# Antibody changes at a mycobacterial DUF2277 surface

One small alanine near the start of a helix lay where the antibody's heavy and light chains met, touched by loops from both. It belonged to the target, a DUF2277 domain-containing protein from Mycobacterium, and the binder was an antibody Fv. All structures and binding effects here were computed, and none was measured.

Target sequence: MCRNITELRGLEPPATAGEIEAAARQYVHKVSGVTRPSAANAEAFEAAVVQVTEATTQLLAALPARRQPPKTMPPLRRLATT

Starting antibody: VH: QVQLQQSGAELVKPGASVKLSCKASGYTFTNYMIYWVKQRPGQGLEWIGEIYPFNGKTNFNEKFKSKATLTVDKSSSTAYMQLSSLTSEDSAVYYCTRGLYFYYWGQGTLVTVSA VL: DIQMTQSPASLSVSVGETVTITCRASENIYNSVAWYQQKQGKSPQLLVYAASRLADGVPSRFSGSGSGTQYSLKINSLQSEDFGSYYCQHHSIMSVTFGGGTKLEIK

In silico complex, binder last:
């Protein structure tokens, strides 16, 4: 499974805009099979990233505030502990 | 094209309330958060709060929690901000923005609080 | 709550020079930084998001960088249309914080 997509609910500090966008971008890469968008594909690719980012943000804002911390930290938070 | 059209300038007295509007067009209104930002003359930007139009859920900067009330009307694709108990500190331009990254901004609404 | 300390507060420079504006967060914000330009009498416009990604239509002379608590906006070969105010911003779920701003003026 892709390690760049991790649970964001319950993070302390709370999930950042960048973490949500990064997860969305990885999802769009995986499901589209596009690793490096051509000029022709870039608009559709980036539009999908924006839409997934917004949907994820709305979900995280709507869910109950408190859960146990995620088992696996997002990539940048793992780097910060090393 | 995505547009956020804000209501016109307001001149109001101290102690009154005002309700500002932000009409969205060119996209599905309930799919994006709406944020409100304050800018006093010659000053920086302050986040007031946010509203999720799908269900009306709001979150606020603690500074503005007792000052601002955020609502939406889904049928008209319009977000509203009411400012209460106005003082001179509330004289500012107020912006609405859409989405996690503030790419789209309304044109701003000037509120002037004057005796 | 995260604080964003932006510097300098103002800067007087000539066309063609290179400008760097910095923003310090009170804690690690994991590259969740955006930068905005605001010209006199206009709404802010997004320049950079996710620390280093240029928004659509933004000239390549603008660039963002940084990590952890330290972030920068750089303007290479400044143009006359670049004068105005600049703001950094951090955005997390249910929290948005702006830096205090930098006014960029013609020398």
């Amino acid at each position: 499974m892709c390690r760049n997509i991790t649970e964001l609910r319950g993070l302390e500090p709370p999930a950042t805009a960048g973490e949500i966008e990064a997860a969305a971008r990885q999802y769009v890469h995986k499901v589209s099979g596009v690793t490096r968008p051509s000029a022709a594909n870039a608009e559709a690719f980036e539009a999908a990233v924006v839409q997934v980012t917004e949907a994820t943000t709305q979900l995280l804002a709507a869910l109950p505030a408190r859960r146990q911390p995620p088992k696996t930290m997002p990539p940048l938070r793992r780097l910060a502990t090393t | 094209q995505v547009q956020l059209q804000q209501s016109g300038a307001e001149l109001v007295k101290p102690g009154a309330s005002v309700k500002l509007s932000c009409k969205a067009s060119g996209y599905t209104f309930t799919n994006y958060m709406i944020y409100w930002v304050k800018q006093r003359p010659g000053q920086g930007l302050e986040w007031i709060g946010e509203i999720y139009p799908f269900n009306g859920k709001t979150n606020f900067n603690e500074k503005f929690k007792s000052k601002a009330t955020l609502t939406v009307d889904k049928s008209s694709s319009t977000a509203y901000m009411q400012l209460s108990s106005l003082t001179s500190e509330d004289s500012a331009v107020y912006y609405c923005t859409r989405g996690l990254y503030f790419y789209y901004w309304g044109q701003g609404t000037l509120v002037t609080v004057s005796a | 709550d995260i604080q964003m300390t932006q510097s300098p507060a103002s800067l007087s420079v000539s066309v063609g020079e290179t400008v760097t504006i910095t923003c310090r967060a009170s804690e690690n914000i994991y590259n969740s930084v955006a930068w905005y330009q605001q010209k006199q009498g206009k709404s802010p416009q997004l320049l950079v998001y996710a620390a280093s990604r240029l928004a659509d239509g933004v000239p390549s002379r603008f660039s963002g960088s940084g990590s952890g608590t330290q972030y920068s906006l750089k303007i290479n070969s400044l143009q006359s249309e670049d004068f105005g105010s600049y703001y950094c911003q951090h955005h997390s779920i249910m929290s948005v914080t702006f830096g205090g701003g930098t006014k960029l003026e013609i020398k």

Numbering runs sequentially along each chain, not by an antibody scheme. Antibody residues are labelled heavy-chain or light-chain, and all others, including that alanine, A17, are the target's. Each round was compared with the reference, the best design up to that point.

## The light-chain loops and their heavy-chain partners

Round 1 made light-chain R53→D in CDR-L2, where the arginine had sat near the like charge of target R25. Predicted affinity was far lower than the reference's. No reliable pose emerged, so contacts could not explain why relieving an apparent repulsion cost so much.

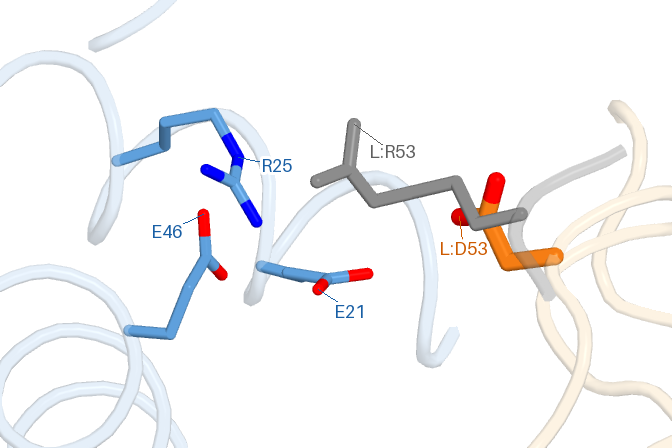
Light-chain R53→D near target E21, R25 and E46, with the old side chain gray, the new one orange and target residues blue. These views use one predicted model apiece and draw its polar contacts as dashes; the text goes by what most predictions agree on, which may be fewer bonds.

Round 2 combined heavy-chain Y32→D/M33→L in CDR-H1 with light-chain I93→F in CDR-L3. The tyrosine had rested against E54 and the methionine against Q58. The isoleucine had touched A15, I20, T57 and L60 and shared a backbone hydrogen bond with A15. With these applied, predicted binding was greatly reduced. The complex could not be modelled with confidence. An acid beside E54 or a ring crowding the isoleucine's niche could have been responsible.

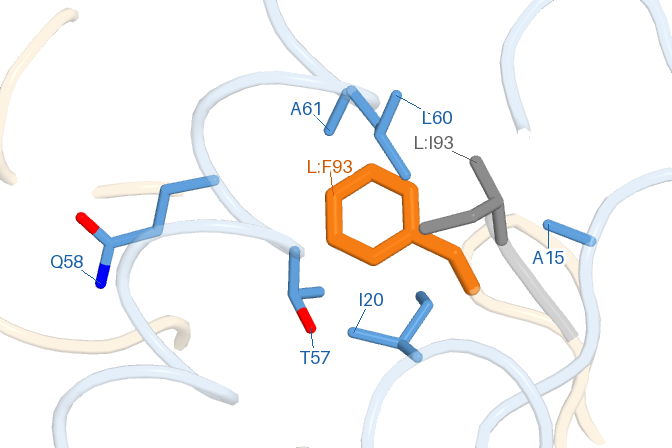
Light-chain I93→F, laid onto the earlier design's pose, with target A15, I20, T57 and L60.

Round 3 paired heavy-chain N55→D in CDR-H2, where the asparagine had grazed A62, with light-chain N31→H in CDR-L1, where it had leaned on L76. Against the reference, the variant was predicted to bind much more weakly. Its placement was uncertain, leaving the cause unknown.

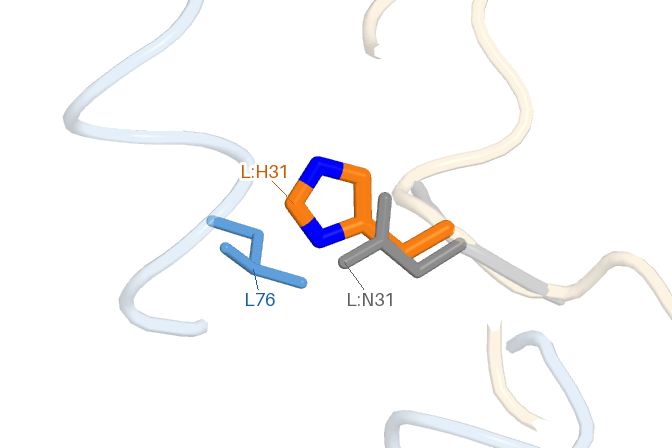
Light-chain N31→H beside target L76.

## CDR-H3 and the surrounding rim

Round 4 made heavy-chain Y101→R in CDR-H3 and light-chain N31→D/S32→G. The tyrosine had touched A17 and E21 and hydrogen-bonded to the A17 backbone. The asparagine had touched L76, while the serine had met T16 and bonded to the backbone of A17 and G18. Under these changes, predicted affinity went up sharply, and all three were carried forward.

The arginine formed a salt bridge with E21, despite lying near R25. The aspartate kept the L76 contact, and the glycine only brushed T16 and G18. Heavy-chain L100 gained I20, light-chain Y30 gained P13, and light-chain Y49 gained E21. Charge pairing was a plausible source of the gain, though no change was tested alone.

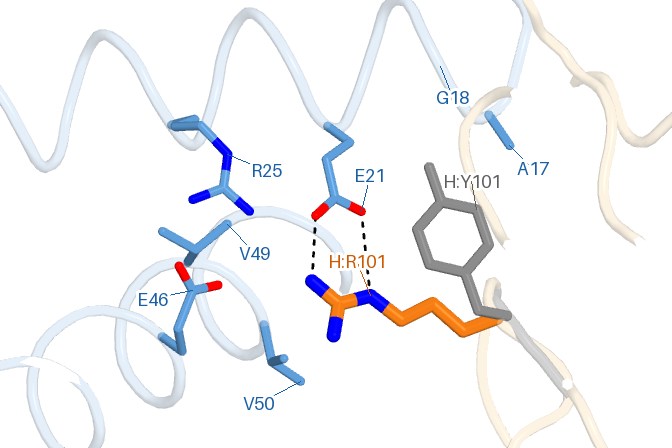
Heavy-chain Y101→R with target A17, E21 and R25.

Round 5 made heavy-chain Y32→F, removing the hydroxyl from the ring that lay against E54. For this variant, predicted affinity held steady, and the reference stayed. The phenylalanine touched both V50 and E54, while heavy-chain L100 lost I20. The hydroxyl appeared dispensable.

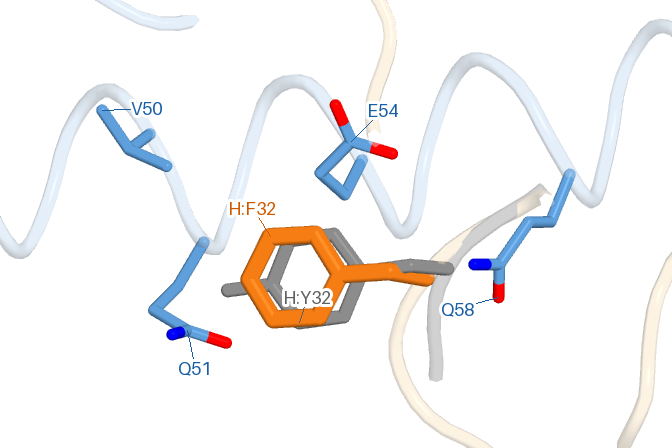
Heavy-chain Y32→F near target V50 and E54.

Round 6 made light-chain R53→K, at an arginine that now lay against R25. Predicted affinity was lower than the reference's. The lysine found no lasting partner, and other contacts went too: heavy-chain L100 with I20, light-chain Y49 with E21, and light-chain I93 with T57. Since both aspartate and lysine had fallen short, arginine's shape probably mattered beyond its charge. Its flat guanidinium group can stack against another arginine.

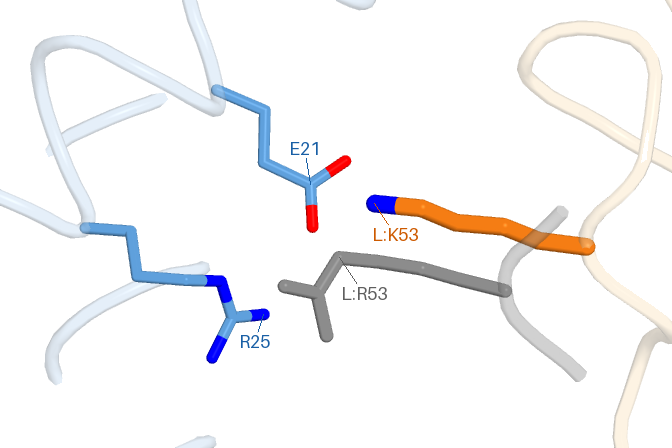
Light-chain R53→K near target E21 and R25.

Round 7 combined heavy-chain Y52→H in CDR-H2 with light-chain Y30→M/R53→G. The heavy-chain tyrosine had hydrogen-bonded to Q58, and the arginine had touched R25. The light-chain tyrosine had spanned P13, E19, L76 and R77, with a backbone hydrogen bond to T16. With these applied, computed binding was greatly reduced. No dependable pose resulted. Giving up three contacting side chains at once may have removed too much.

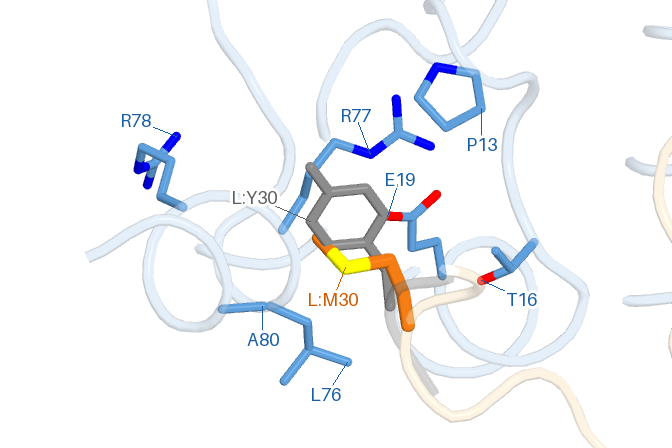
Light-chain Y30→M among target P13, T16, E19, L76 and R77.

## The CDR1 loops and nearby positions

Round 8 made heavy-chain N31→L in CDR-H1, where the asparagine's backbone had hydrogen-bonded to Q58. Variant and reference were predicted to bind about equally, so the reference stayed. Leucine kept the same bond, as expected of a contact made through the main chain.

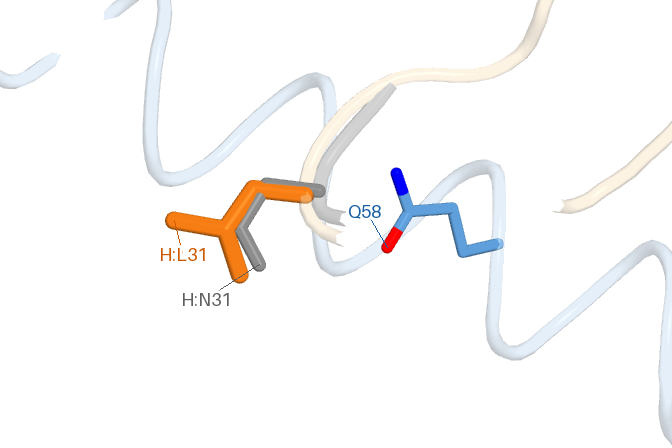
Heavy-chain N31→L beside target Q58.

Round 9 joined heavy-chain N31→H, at that same backbone contact, to light-chain I29→L/G32→S. The isoleucine had skimmed T16, and the glycine T16 and G18. Under these changes, predicted affinity held steady, and none was kept. The histidine preserved the Q58 bond, and the leucine still skimmed T16. The serine recovered its T16 contact and its bonds to A17 and G18, but heavy-chain L100 lost I20 and light-chain Y30 lost P13. Gains and losses may have cancelled, and glycine did not seem essential.

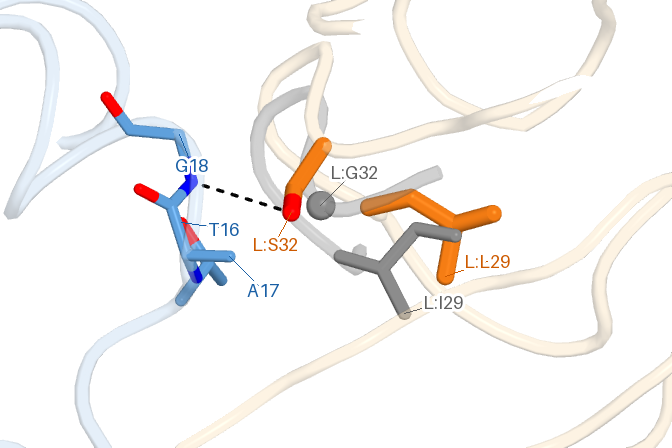
Light-chain I29→L/G32→S with target T16, A17 and G18.

Round 10 made heavy-chain Y103→K in CDR-H3 and light-chain N28→S in CDR-L1. The tyrosine had had no persistent target contact, and the asparagine had only grazed P13 and A80. For this variant, predicted affinity improved, and it became the reference. The lysine also stayed clear of the target, the serine grazed P13, and light-chain S92 gained T16. These small shifts did not clearly explain the improvement.

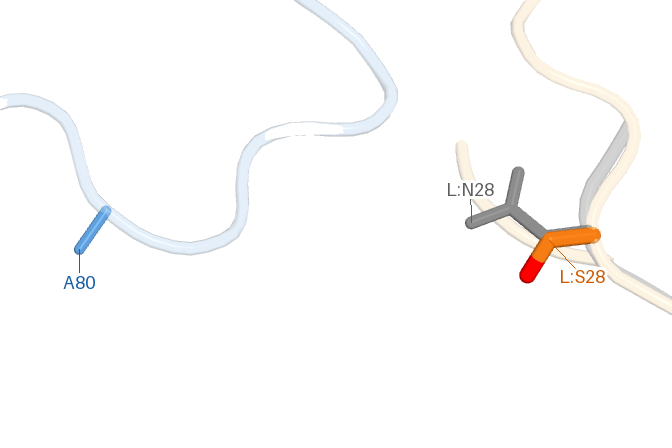
Light-chain N28→S near target A80.

## The surface around E21

Round 11 combined heavy-chain R101→Y with light-chain G32→S/S92→E. The arginine had paired with E21, the glycine had brushed T16 through G18, and the CDR-L3 serine had touched P14 and T16. Predicted affinity was far lower than the reference's.

The tyrosine touched A17 and offered E21 a hydrogen bond in place of the salt bridge. The new serine met T16, while the glutamate kept only P14. Light-chain I93 gained A15, but heavy-chain L100 lost I20, T53 and T57. Because the serine had been tolerated in round 9, the other two changes were likelier causes.

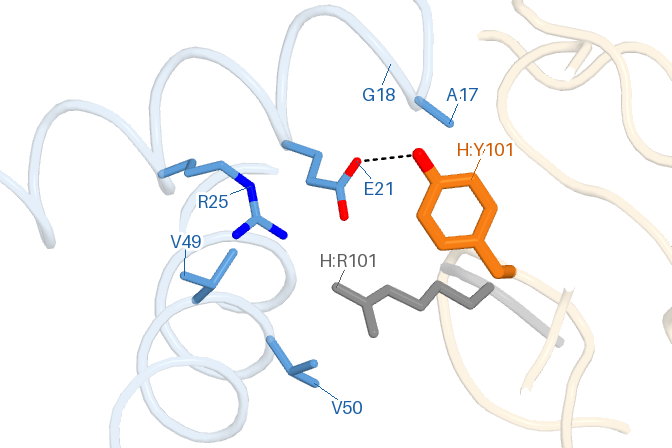
Heavy-chain R101→Y with target A17, E21 and R25.

Round 12 made heavy-chain R101→H and light-chain D31→V/Y49→K. The arginine had bridged to E21, the aspartate had touched L76, and the framework tyrosine had lain against E21. With these applied, predicted binding was strongly reduced.

The histidine touched A17 and hydrogen-bonded to E21, the valine reached G18 and L76, and the lysine made its own salt bridge with E21. Light-chain M94 gained P14, but heavy-chain L100 lost T57, light-chain S92 lost T16, and light-chain I93 lost I20. A salt bridge from another direction was apparently not enough to offset the disturbed packing.

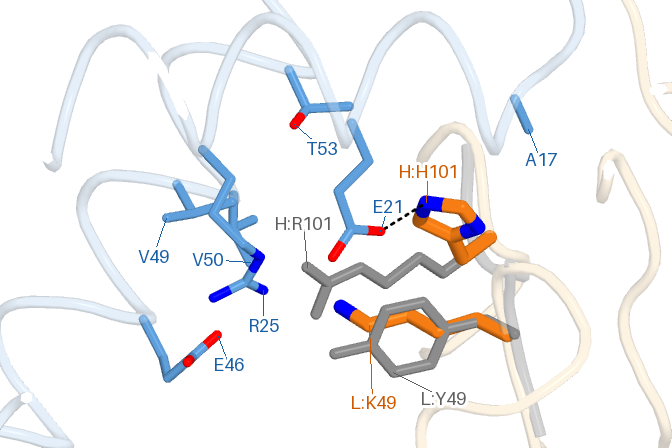
Heavy-chain R101→H and light-chain Y49→K around target E21, with A17 and R25.

Round 13 paired heavy-chain G99→I, at a CDR-H3 glycine that had grazed E54, with light-chain Y49→L, at the ring against E21. Against the reference, the variant was predicted to bind much more weakly.

The isoleucine only skimmed E54 and T57, and the new leucine lost hold of the target. Heavy-chain L100 shifted against E54, losing its backbone bond there and its contacts with A17 and I20. Heavy-chain R101 gained V50, and light-chain R53 paired with E46. A branched residue replacing glycine may have distorted the loop, though the missing ring could also have contributed.

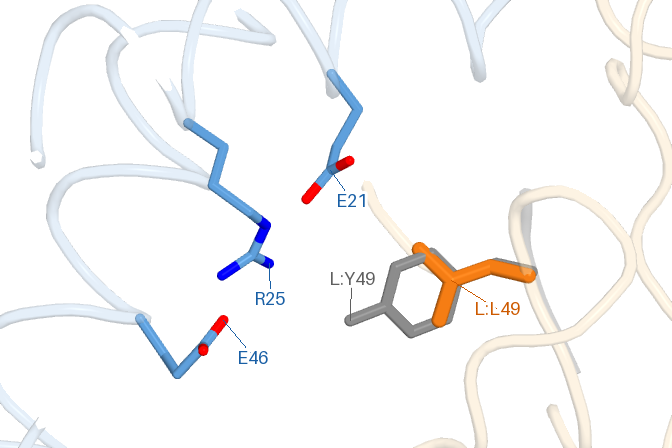
Light-chain Y49→L near target E21, R25 and E46.

Round 14 made light-chain Y49→W/R53→E, replacing residues that had rested against E21 and R25, respectively. Under these changes, predicted affinity went down steeply. The tryptophan touched A17 and G18 and hydrogen-bonded to E21, while the glutamate sat near E21's like charge. Light-chain D31 gained T16 and G18, but heavy-chain N31 lost its Q58 bond and heavy-chain L100 lost I20 and T57. Repulsion, the missing arginine or the larger ring may have shifted the antibody.

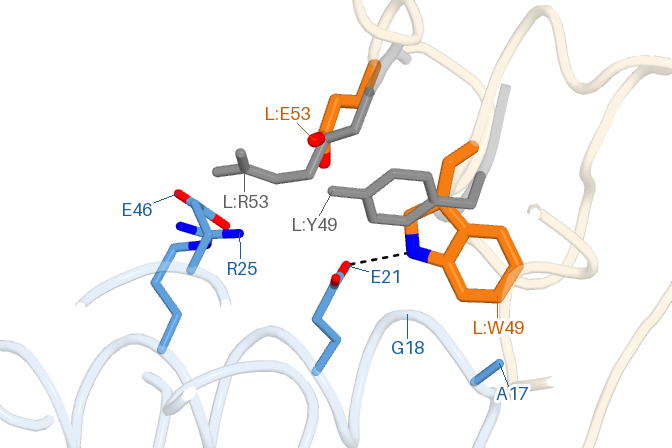
Light-chain Y49→W/R53→E with target A17, G18, E21 and R25.

## The Q58–A62 patch and the central loops

Round 15 made heavy-chain Y52→L. This tyrosine had once bonded to Q58 but had no consistent target contact in the current reference. For this variant, predicted affinity improved, and the change was kept. The leucine settled against A61 and A62, and heavy-chain M33 gained A61, although light-chain S92 lost P14. A compact aliphatic side chain probably fitted the two alanine methyl groups better than the long ring had.

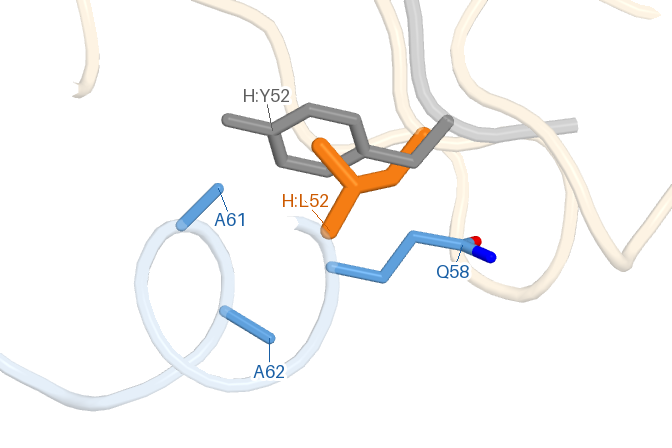
Heavy-chain Y52→L with target Q58, A61 and A62.

Round 16 made heavy-chain N31→H alone, at the backbone bond to Q58. Predicted affinity was similar to that of the reference, which stayed. The bond persisted, again suggesting that this side chain mattered little.

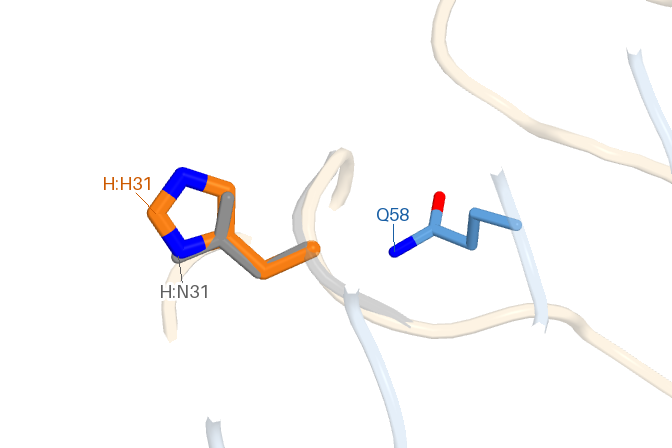
Heavy-chain N31→H beside target Q58.

Round 17 combined heavy-chain L52→H/R101→P with light-chain Y30→W. The leucine had covered A61 and A62, the arginine had paired with E21, and the tyrosine had touched P13, T16, E19, L76 and R77. With these applied, computed binding was greatly reduced. No trustworthy pose was obtained. Proline removed a charge and would have constrained CDR-H3, but its effect could not be separated from the others.

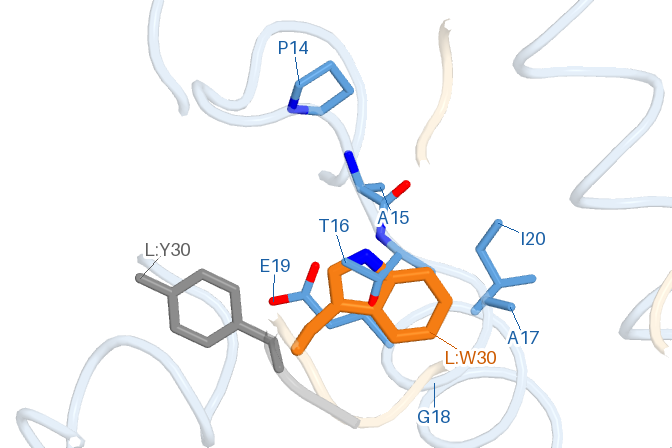
Light-chain Y30→W, laid onto the earlier design's pose, near target P14, T16 and E19.

## The resulting interface

The round 15 design was the best overall, with a confidently modelled interface and far stronger predicted binding than the start. It carried heavy-chain Y52→L/Y101→R/Y103→K and light-chain N28→S/N31→D/S32→G.

Final antibody: VH: QVQLQQSGAELVKPGASVKLSCKASGYTFTNYMIYWVKQRPGQGLEWIGEILPFNGKTNFNEKFKSKATLTVDKSSSTAYMQLSSLTSEDSAVYYCTRGLRFKYWGQGTLVTVSA VL: DIQMTQSPASLSVSVGETVTITCRASESIYDGVAWYQQKQGKSPQLLVYAASRLADGVPSRFSGSGSGTQYSLKINSLQSEDFGSYYCQHHSIMSVTFGGGTKLEIK

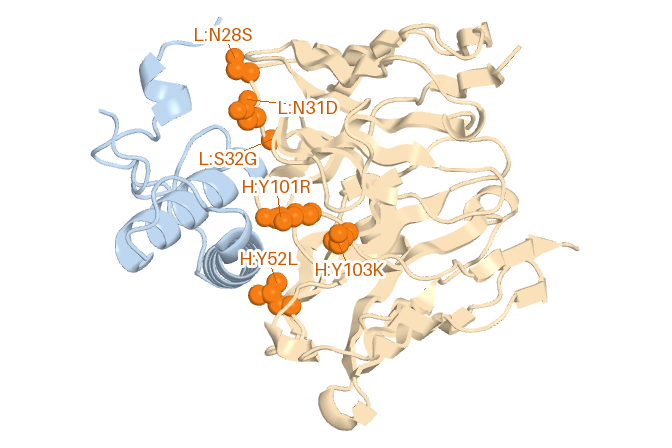
The final complex, with the target pale blue, the antibody pale orange and side chains that differ from the start as orange spheres.

The predictions favored aliphatic side chains on the target's helices: heavy-chain L100 against A17, I20 and T53, light-chain I93 against I20, T57 and L60, and heavy-chain L52 over A61 and A62. Backbone bonds from light-chain H91 and I93 held A17 and A15, while light-chain Y30 spread its ring between P13, E19, L76 and R77.

At E21, they favored heavy-chain R101 for a salt bridge and light-chain Y49 for packing, although the evidence came from combined changes. Beside R25, they favored light-chain R53 despite the like charge. Heavy-chain position 31 tolerated varied side chains, and position 32 accepted either tyrosine or phenylalanine.

The predictions argued against acids or lysine at light-chain 53 and, less directly, against bulk at heavy-chain 99 or replacement of light-chain Y30 and I93. New polar contacts did not rescue variants in which the packing around heavy-chain L100 loosened.